A binder at this site has to deal with two kinds of chemistry side by side. The target, an immunity protein 40 domain-containing protein from Gammaproteobacteria, presents greasy side chains on a helix and several strands, next to a loop rich in amide groups and acidic residues. Covering the first is generally favorable, while burying the second has a cost unless its polar groups find partners. The binder is a nanobody, numbered sequentially along its chain. All structures and binding outcomes here are computed, not measured.

Target sequence: MNNLLELYARCGKTLLDIGINEAALPISKIDEAINLFKKNNLLILGGDVYKKGSEGGFEFIYASWSYDSNDIQESILVARDYLEKFKEQDFYVVFVIKLLNHK

Starting nanobody: QVQLQESGGGLVQAGGSLRLSCTYSGQTFNVYSVGWFRQAPGKERETVATINILLGVTQYADAVKGRFTISRDNAKDTVYLEMNSLKPEDTAVYYCASLDYSYGPREFGNWGQGTQVTVSS

This is the structural model for those sequences.
Amino acid sequence: MNNLLELYARCGKTLLDIGINEAALPISKIDEAINLFKKNNLLILGGDVYKKGSEGGFEFIYASWSYDSNDIQESILVARDYLEKFKEQDFYVVFVIKLLNHK
Amino acid sequence: QVQLQESGGGLVQAGGSLRLSCTYSGQTFNVYSVGWFRQAPGKERETVATINILLGVTQYADAVKGRFTISRDNAKDTVYLEMNSLKPEDTAVYYCASLDYSYGPREFGNWGQGTQVTVSS
Repeated sequence: MNNLLELYARCGKTLLDIGINEAALPISKIDEAINLFKKNNLLILGGDVYKKGSEGGFEFIYASWSYDSNDIQESILVARDYLEKFKEQDFYVVFVIKLLNHK
Repeated sequence: QVQLQESGGGLVQAGGSLRLSCTYSGQTFNVYSVGWFRQAPGKERETVATINILLGVTQYADAVKGRFTISRDNAKDTVYLEMNSLKPEDTAVYYCASLDYSYGPREFGNWGQGTQVTVSS
């Protein structure tokens, strides 16, 4: 958990200026983020991709994915597969993650 | 359903400090994020700060960066807003709200009743 918080503190971007109340990570950091999600047994429910515009703000590109089951390793594969096409440095990702902590 | 209750509001002089508390209850396993919002008379409600309950990742509006701190105590199902260096323009009703786990269109859907913060000059 602390390593994830440190990653977001170092690399995270607020999207409040476009009305999104969740932090984003640059696409260049998604491999590090997903490895930390795996290490912490976190399920990836989905996410949204945003683009940093030429005028400095963030833009909606309506790119998203979802995962509707409860297999952590499968959720990681789905996320990695979806995000492969966004390898450009001007993309940013909001992840929706969950801890599986029920019996 | 998740119910939220704010406390800690009041009257304070400019330059002073207040700590707001937001305690949530009910189906608390559904709470993904909690936010503090504020609304001054004649103005639209605005986001002040948000915190992800699982990660502790925070976001702040520019107007409050460096002065306000959002934090959580998951053992108490409570989120705090430490407000320092208060200004008259911080005067507003402060609301907490929760964002539940979902994927798709996501809105803060469970709201407290609000607590008044008044900053006098």

At the start, the nanobody's CDR2 lays Leu54, Leu55 and Val57 against the target's N-terminal region and the strand around Ile97, while its Gln59 meets the target loop running from Thr14 to Ala23. Tyr32 of CDR1 rests on target Glu22 and Val96, and Tyr101 of CDR3 on target Leu45 and Lys98. Every mutation is in the nanobody, and each design is compared with the best so far, the working design.

The first design, Asn52→Ile in CDR2, is predicted to bind worse. The asparagine has no steady contact, and the isoleucine reaches target Glu22. However, the nanobody's Gln59 loses its hydrogen bonds to target Thr14 and the backbone of Leu15 and Asn21. New bonds form elsewhere but apparently do not compensate, so Asn52 stays.

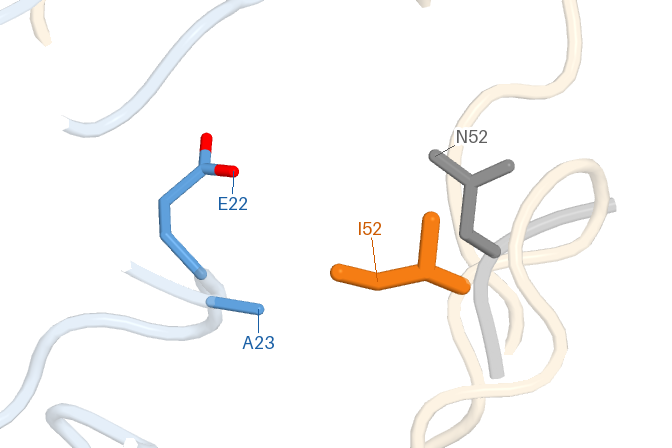
Asn52→Ile near target Glu22 and Ala23, with the old side chain in gray, the new one in orange and target residues in blue. The close-ups each come from a single predicted structure, whose polar contacts are dashed; the discussion ignores those that don't recur across predictions.

With Thr50→Gln, predicted binding is much weaker. The small CDR2 threonine sits against target Asn21, whereas the glutamine variant cannot be placed reliably on the target. The longer side chain may simply lack room.

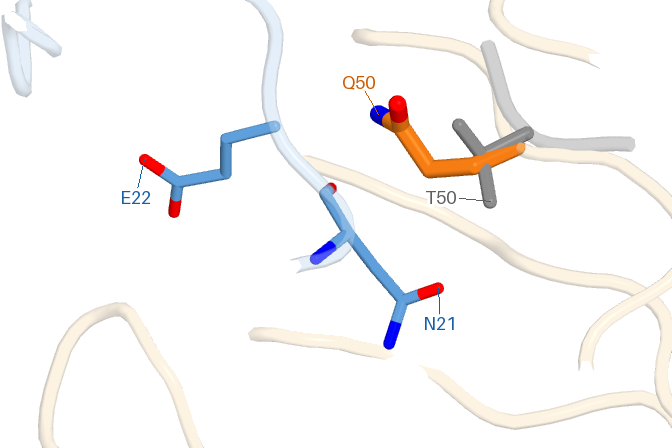
Thr50→Gln beside target Asn21 and Glu22.

Gln59→Arg comes out far behind in the prediction. The glutamine fits among target Thr14, Leu16, Glu22 and Ala23 and hydrogen-bonds to the loop. Arginine gives no trustworthy model of the complex, so I can only infer that a long, charged side chain suits this niche poorly.

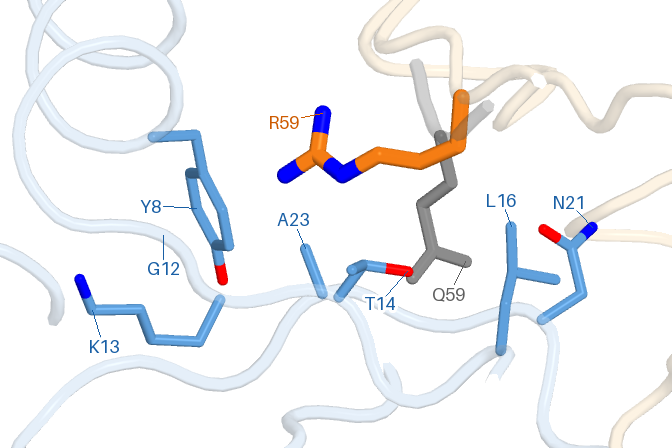
Gln59→Arg with target residues including Thr14, Leu16, Asn21 and Ala23.

Gln59→Leu is predicted to bind better. Leucine gives up the glutamine's hydrogen bonds but keeps its packing partners and also lies against target Asn21. Filling the niche seems to matter more than bonding to it, and leucine has no amide to strip of water. The nanobody's Arg106 also meets target Glu22, though its Asp62 comes close to the similarly charged target Asp17. Leu59 enters the working design.

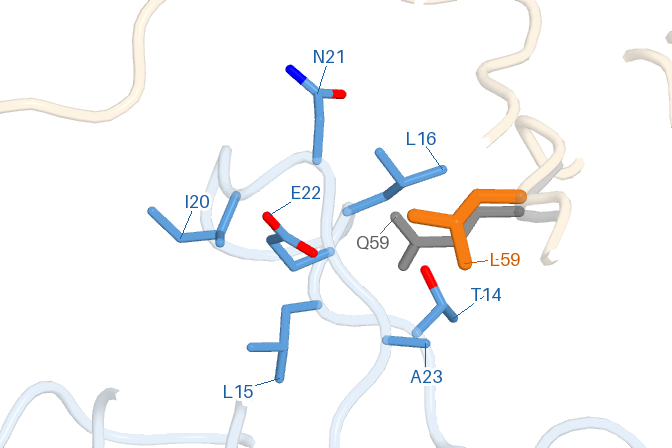
Gln59→Leu against the target loop, including Thr14, Leu16, Asn21, Glu22 and Ala23.

Val57→Phe is predicted to destabilize the complex substantially. The ring keeps the valine's contact with target Tyr8 and adds Ala23, but the nanobody's Leu54 comes away from target Met1 and Lys98. In this setting the extra bulk may shift CDR2 more than it improves the fit. Val57 is retained.

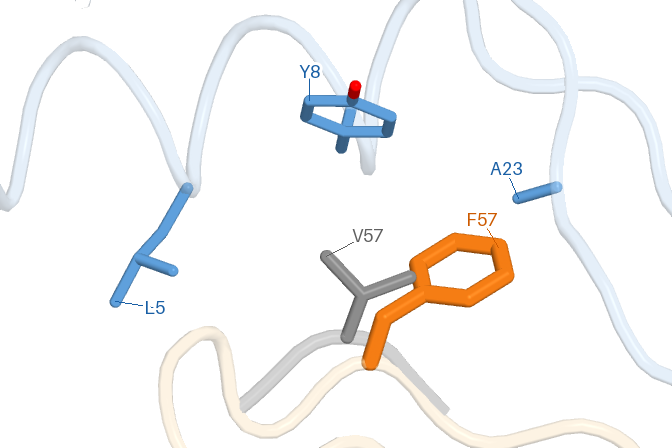
Val57→Phe near target Leu5, Tyr8 and Ala23.

Asn52→Ile, now made alongside Leu59, comes out ahead in the prediction and is kept. The isoleucine only grazes target Glu22, which the nanobody's Arg106 leaves, while its Tyr101 gains target Val96. These small changes hardly explain the gain. The reversal does trace to position 59, plausibly because leucine has no side-chain hydrogen bonds for the mutation to disturb.

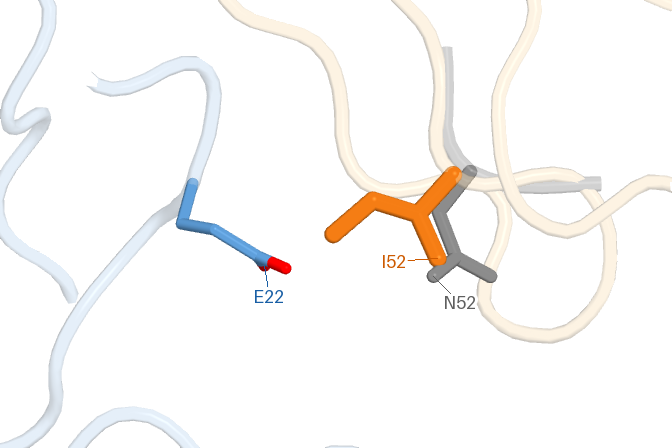
Asn52→Ile and target Glu22 in the Leu59 background.

Tyr32→Ser is predicted to be strongly deleterious. In the working design the tyrosine lies across target Glu22 and Val96 and hydrogen-bonds to the glutamate, linking loop and strand. Serine yields no dependable binding geometry. It retains a hydroxyl, but presumably lacks the reach and surface to span that gap.

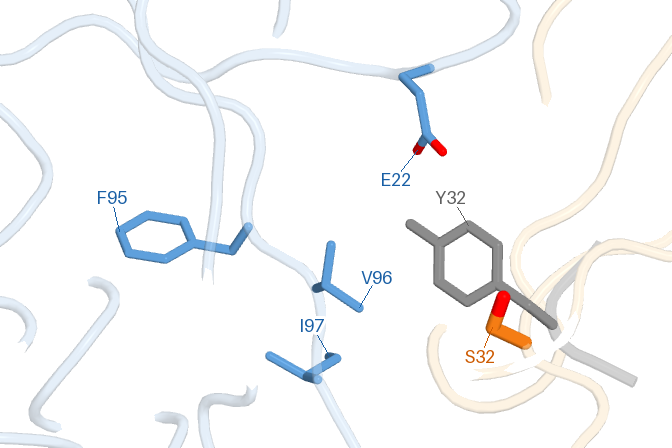
Tyr32→Ser with target Glu22, Phe95, Val96 and Ile97.

For Leu54→Phe, predicted binding is far weaker. The leucine nestles against target Met1, Ile97, Lys98 and Leu99. Phenylalanine holds on to Met1 and Leu99 and finds Leu42, but loses Ile97 and Lys98. Both side chains are hydrophobic, so shape is the likely issue, with the flat ring seating less well against the strand.

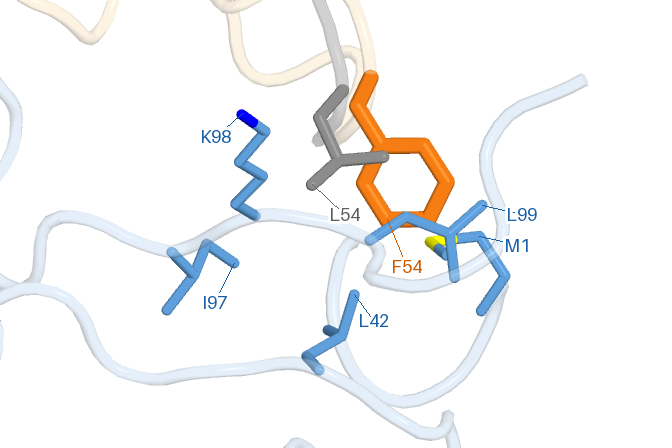
Leu54→Phe among target Met1, Leu42, Ile97, Lys98 and Leu99.

Tyr101→Glu is predicted to bind much worse. The tyrosine covers target Leu45, Val96 and Lys98 and hydrogen-bonds to the backbone of Ile97. Glutamate keeps only the contact with Lys98, without forming a salt bridge, and the nanobody's Tyr32 loses its packing against target Glu22. A carboxylate is probably a poor cover for this largely nonpolar patch, even with a lysine nearby.

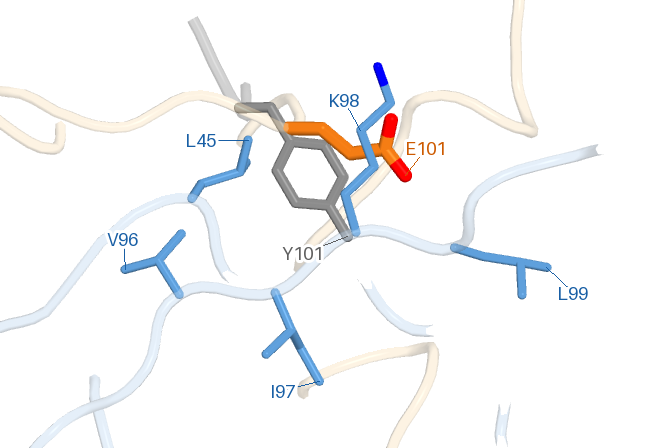
Tyr101→Glu beside target Leu45, Val96, Ile97, Lys98 and Leu99.

Tyr32→Val falls well behind in the prediction. Valine can supply neither the hydrogen bond to target Glu22 nor a broad face for Val96, and no convincing complex emerges. Taken with serine, this suggests that a small residue is inadequate here, whether polar or greasy.

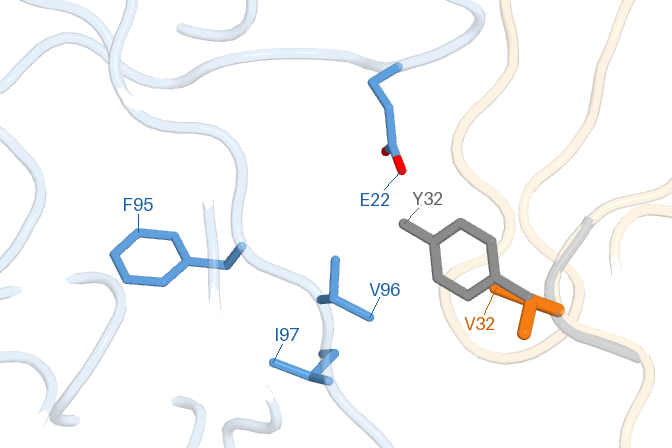
Tyr32→Val laid onto the earlier design's pose, with target Glu22, Phe95, Val96 and Ile97.

Tyr101→Arg is predicted to be highly deleterious. The variant has no reliable placement, so there are no new contacts to set against the tyrosine's hold on the strands. Arginine might be repelled by target Lys98, but since the opposite charge also fares badly, loss of the neutral aromatic side chain is the simpler explanation.

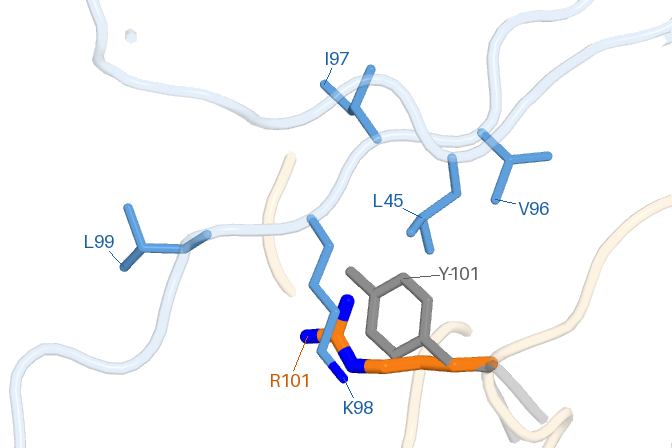
Tyr101→Arg laid onto the earlier design's pose, with target Leu45, Val96, Ile97 and Lys98.

Val57→Phe, made with Ile52 present, is predicted to stabilize the complex. Where valine touches only target Tyr8, the ring now also spreads over Gly12, Lys13, Thr14 and Ala23. The nanobody's Ile52 settles against target Glu22, its Thr50 hydrogen-bonds to Asn21, and its framework Thr47 meets Leu16. Only position 52 differs from the earlier phenylalanine design, so I infer that isoleucine lets the ring seat between helix and loop. Phe57 joins the working design.

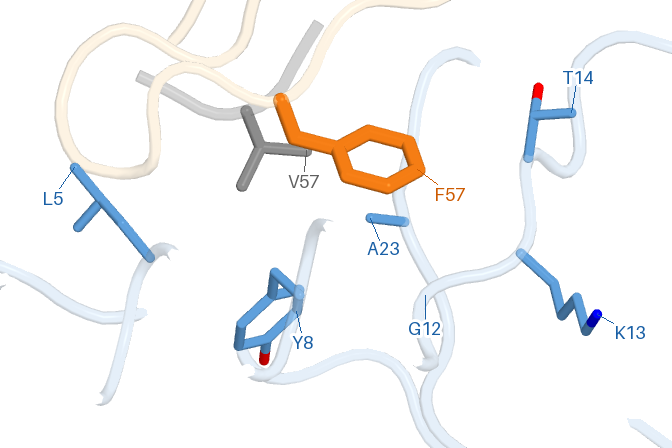
Val57→Phe in the Ile52 background, with target residues including Tyr8, Gly12, Lys13, Thr14 and Ala23.

Gly109→Asp in CDR3 is predicted to bind worse. Neither residue makes steady contact with the target, but a salt bridge between the nanobody's Arg106 and target Asp48 disappears. The effect is presumably indirect, perhaps because replacing a flexible glycine alters the shape of CDR3. The glycine stays.

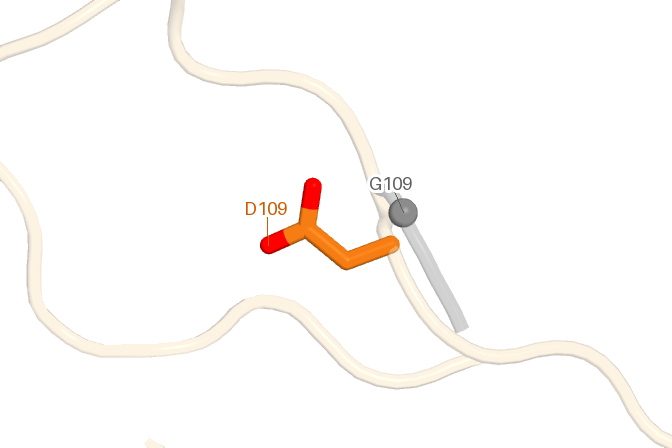
Gly109→Asp, with no target residue close enough to be drawn.

Thr58→Pro + Leu99→Arg + Ser102→Gly comes out ahead in the prediction. None of the replaced residues has a steady target contact, nor do the new proline and glycine. Arg99, however, forms a salt bridge with target Glu22 and hydrogen-bonds to the backbone of Asn21. The nanobody's Pro105 also rests on target Ile20 and bonds to Asn21 through its backbone, while Arg106 loses its bridge to target Asp48. Arginine suits this acidic loop chemically, but no design isolates its contribution. All three mutations are carried forward.

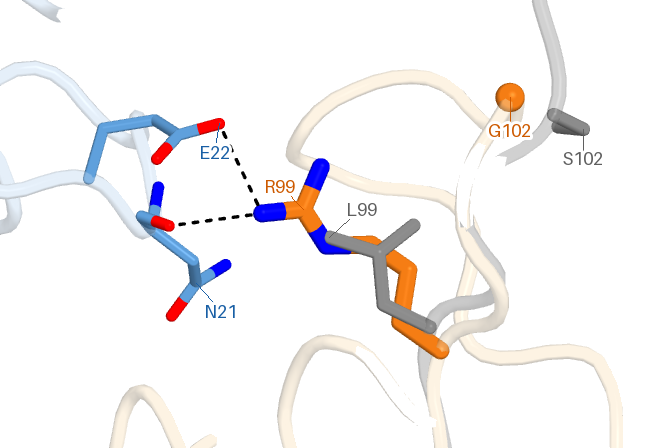
Leu99→Arg and Ser102→Gly, with target Asn21 and Glu22.

With Leu59→Val, predicted binding is much weaker. Valine still touches target Thr14 and Leu16 but no longer reaches Asn21 or Glu22. The nanobody's Thr47 also loses target Leu16, and its Thr50 the hydrogen bond to Asn21. Being nonpolar is evidently not enough, and leucine's length seems to matter.

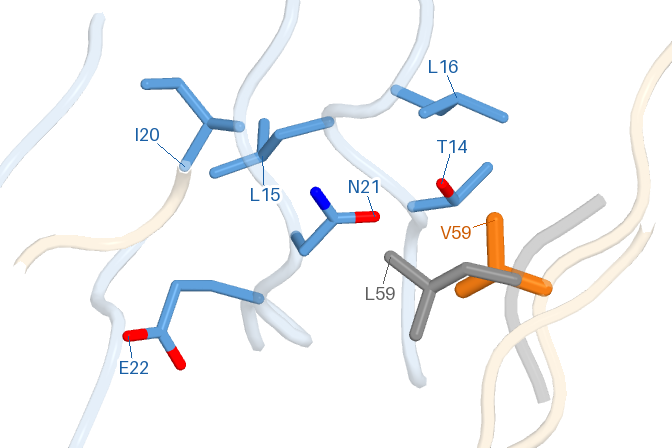
Leu59→Val against target Thr14, Leu16, Asn21 and Glu22.

Phe108→Leu is predicted to be deleterious. The CDR3 phenylalanine leans on target Asn21, while leucine makes no lasting contact. Hydrogen bonds to that asparagine are also lost, namely the one from the nanobody's Thr50 and the backbone-to-backbone bond from Pro105. The ring may help hold Asn21 where its partners can reach it.

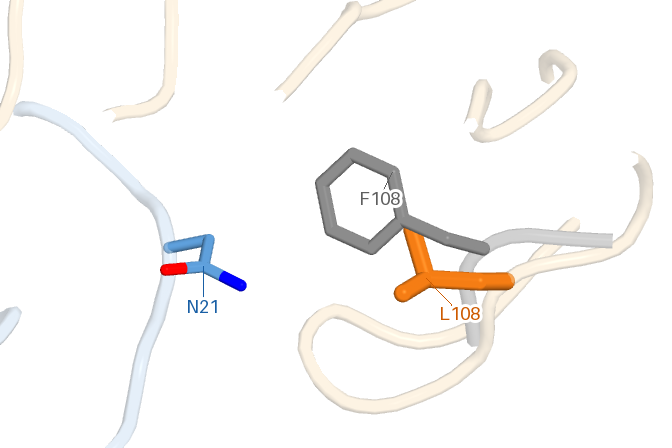
Phe108→Leu beside target Asn21.

Phe57→Ile + Leu59→Gln + Arg99→Tyr is predicted to bind far worse. Isoleucine retains only target Tyr8 from the ring's broad footprint. Glutamine hydrogen-bonds to the target loop again but does not pack against Asn21, and tyrosine offers Glu22 a hydrogen bond in place of the salt bridge. The nanobody's Ile52 also lifts off target Glu22 and Ala23. The blame cannot be apportioned, although the result agrees with the earlier preference for leucine over glutamine.

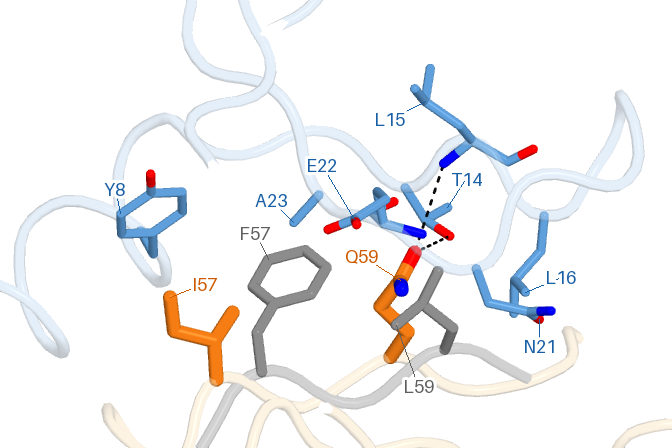
Leu59→Gln and Phe57→Ile, with target residues including Tyr8, Thr14, Leu16, Asn21 and Glu22.

The best design overall therefore carries Asn52→Ile + Val57→Phe + Thr58→Pro + Gln59→Leu + Leu99→Arg + Ser102→Gly. It is predicted to bind far better than the starting nanobody, and its interface is modelled with confidence.

Final nanobody: QVQLQESGGGLVQAGGSLRLSCTYSGQTFNVYSVGWFRQAPGKERETVATIIILLGFPLYADAVKGRFTISRDNAKDTVYLEMNSLKPEDTAVYYCASRDYGYGPREFGNWGQGTQVTVSS

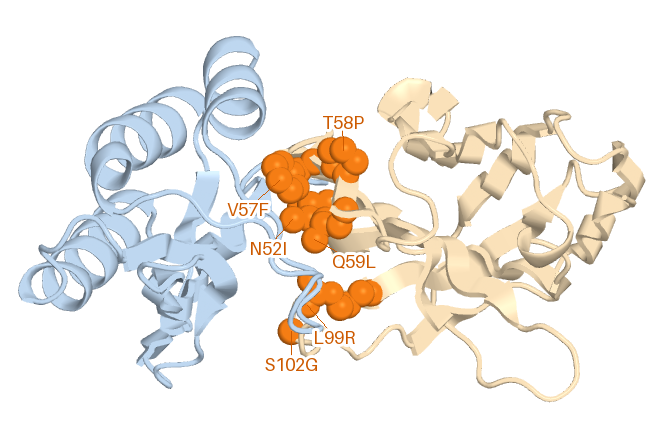
The whole final complex, with the target in pale blue, the nanobody in pale orange and the side chains that differ from the start as orange spheres.

For this target, the predictions favor closely fitted nonpolar side chains on CDR2. That means leucine at nanobody position 54 against the strand, leucine at 59 against the loop, and isoleucine at 52 with phenylalanine at 57. These choices depend on one another, since Ile52 is predicted to help only with Leu59 present, and Phe57 only once Ile52 is there too. Tyrosines at nanobody positions 32 and 101 are favored for covering the strands while also making hydrogen bonds.

Polar recognition centers on target Asn21 and Glu22. There the predictions favor a compact Thr50, an aromatic Phe108 and the combination that brings in Arg99, with glycine kept at 109 farther back. They argue against small residues at nanobody position 32, either charge at 101, phenylalanine at 54, glutamine at 50, and anything as short as valine or as long and charged as arginine at 59.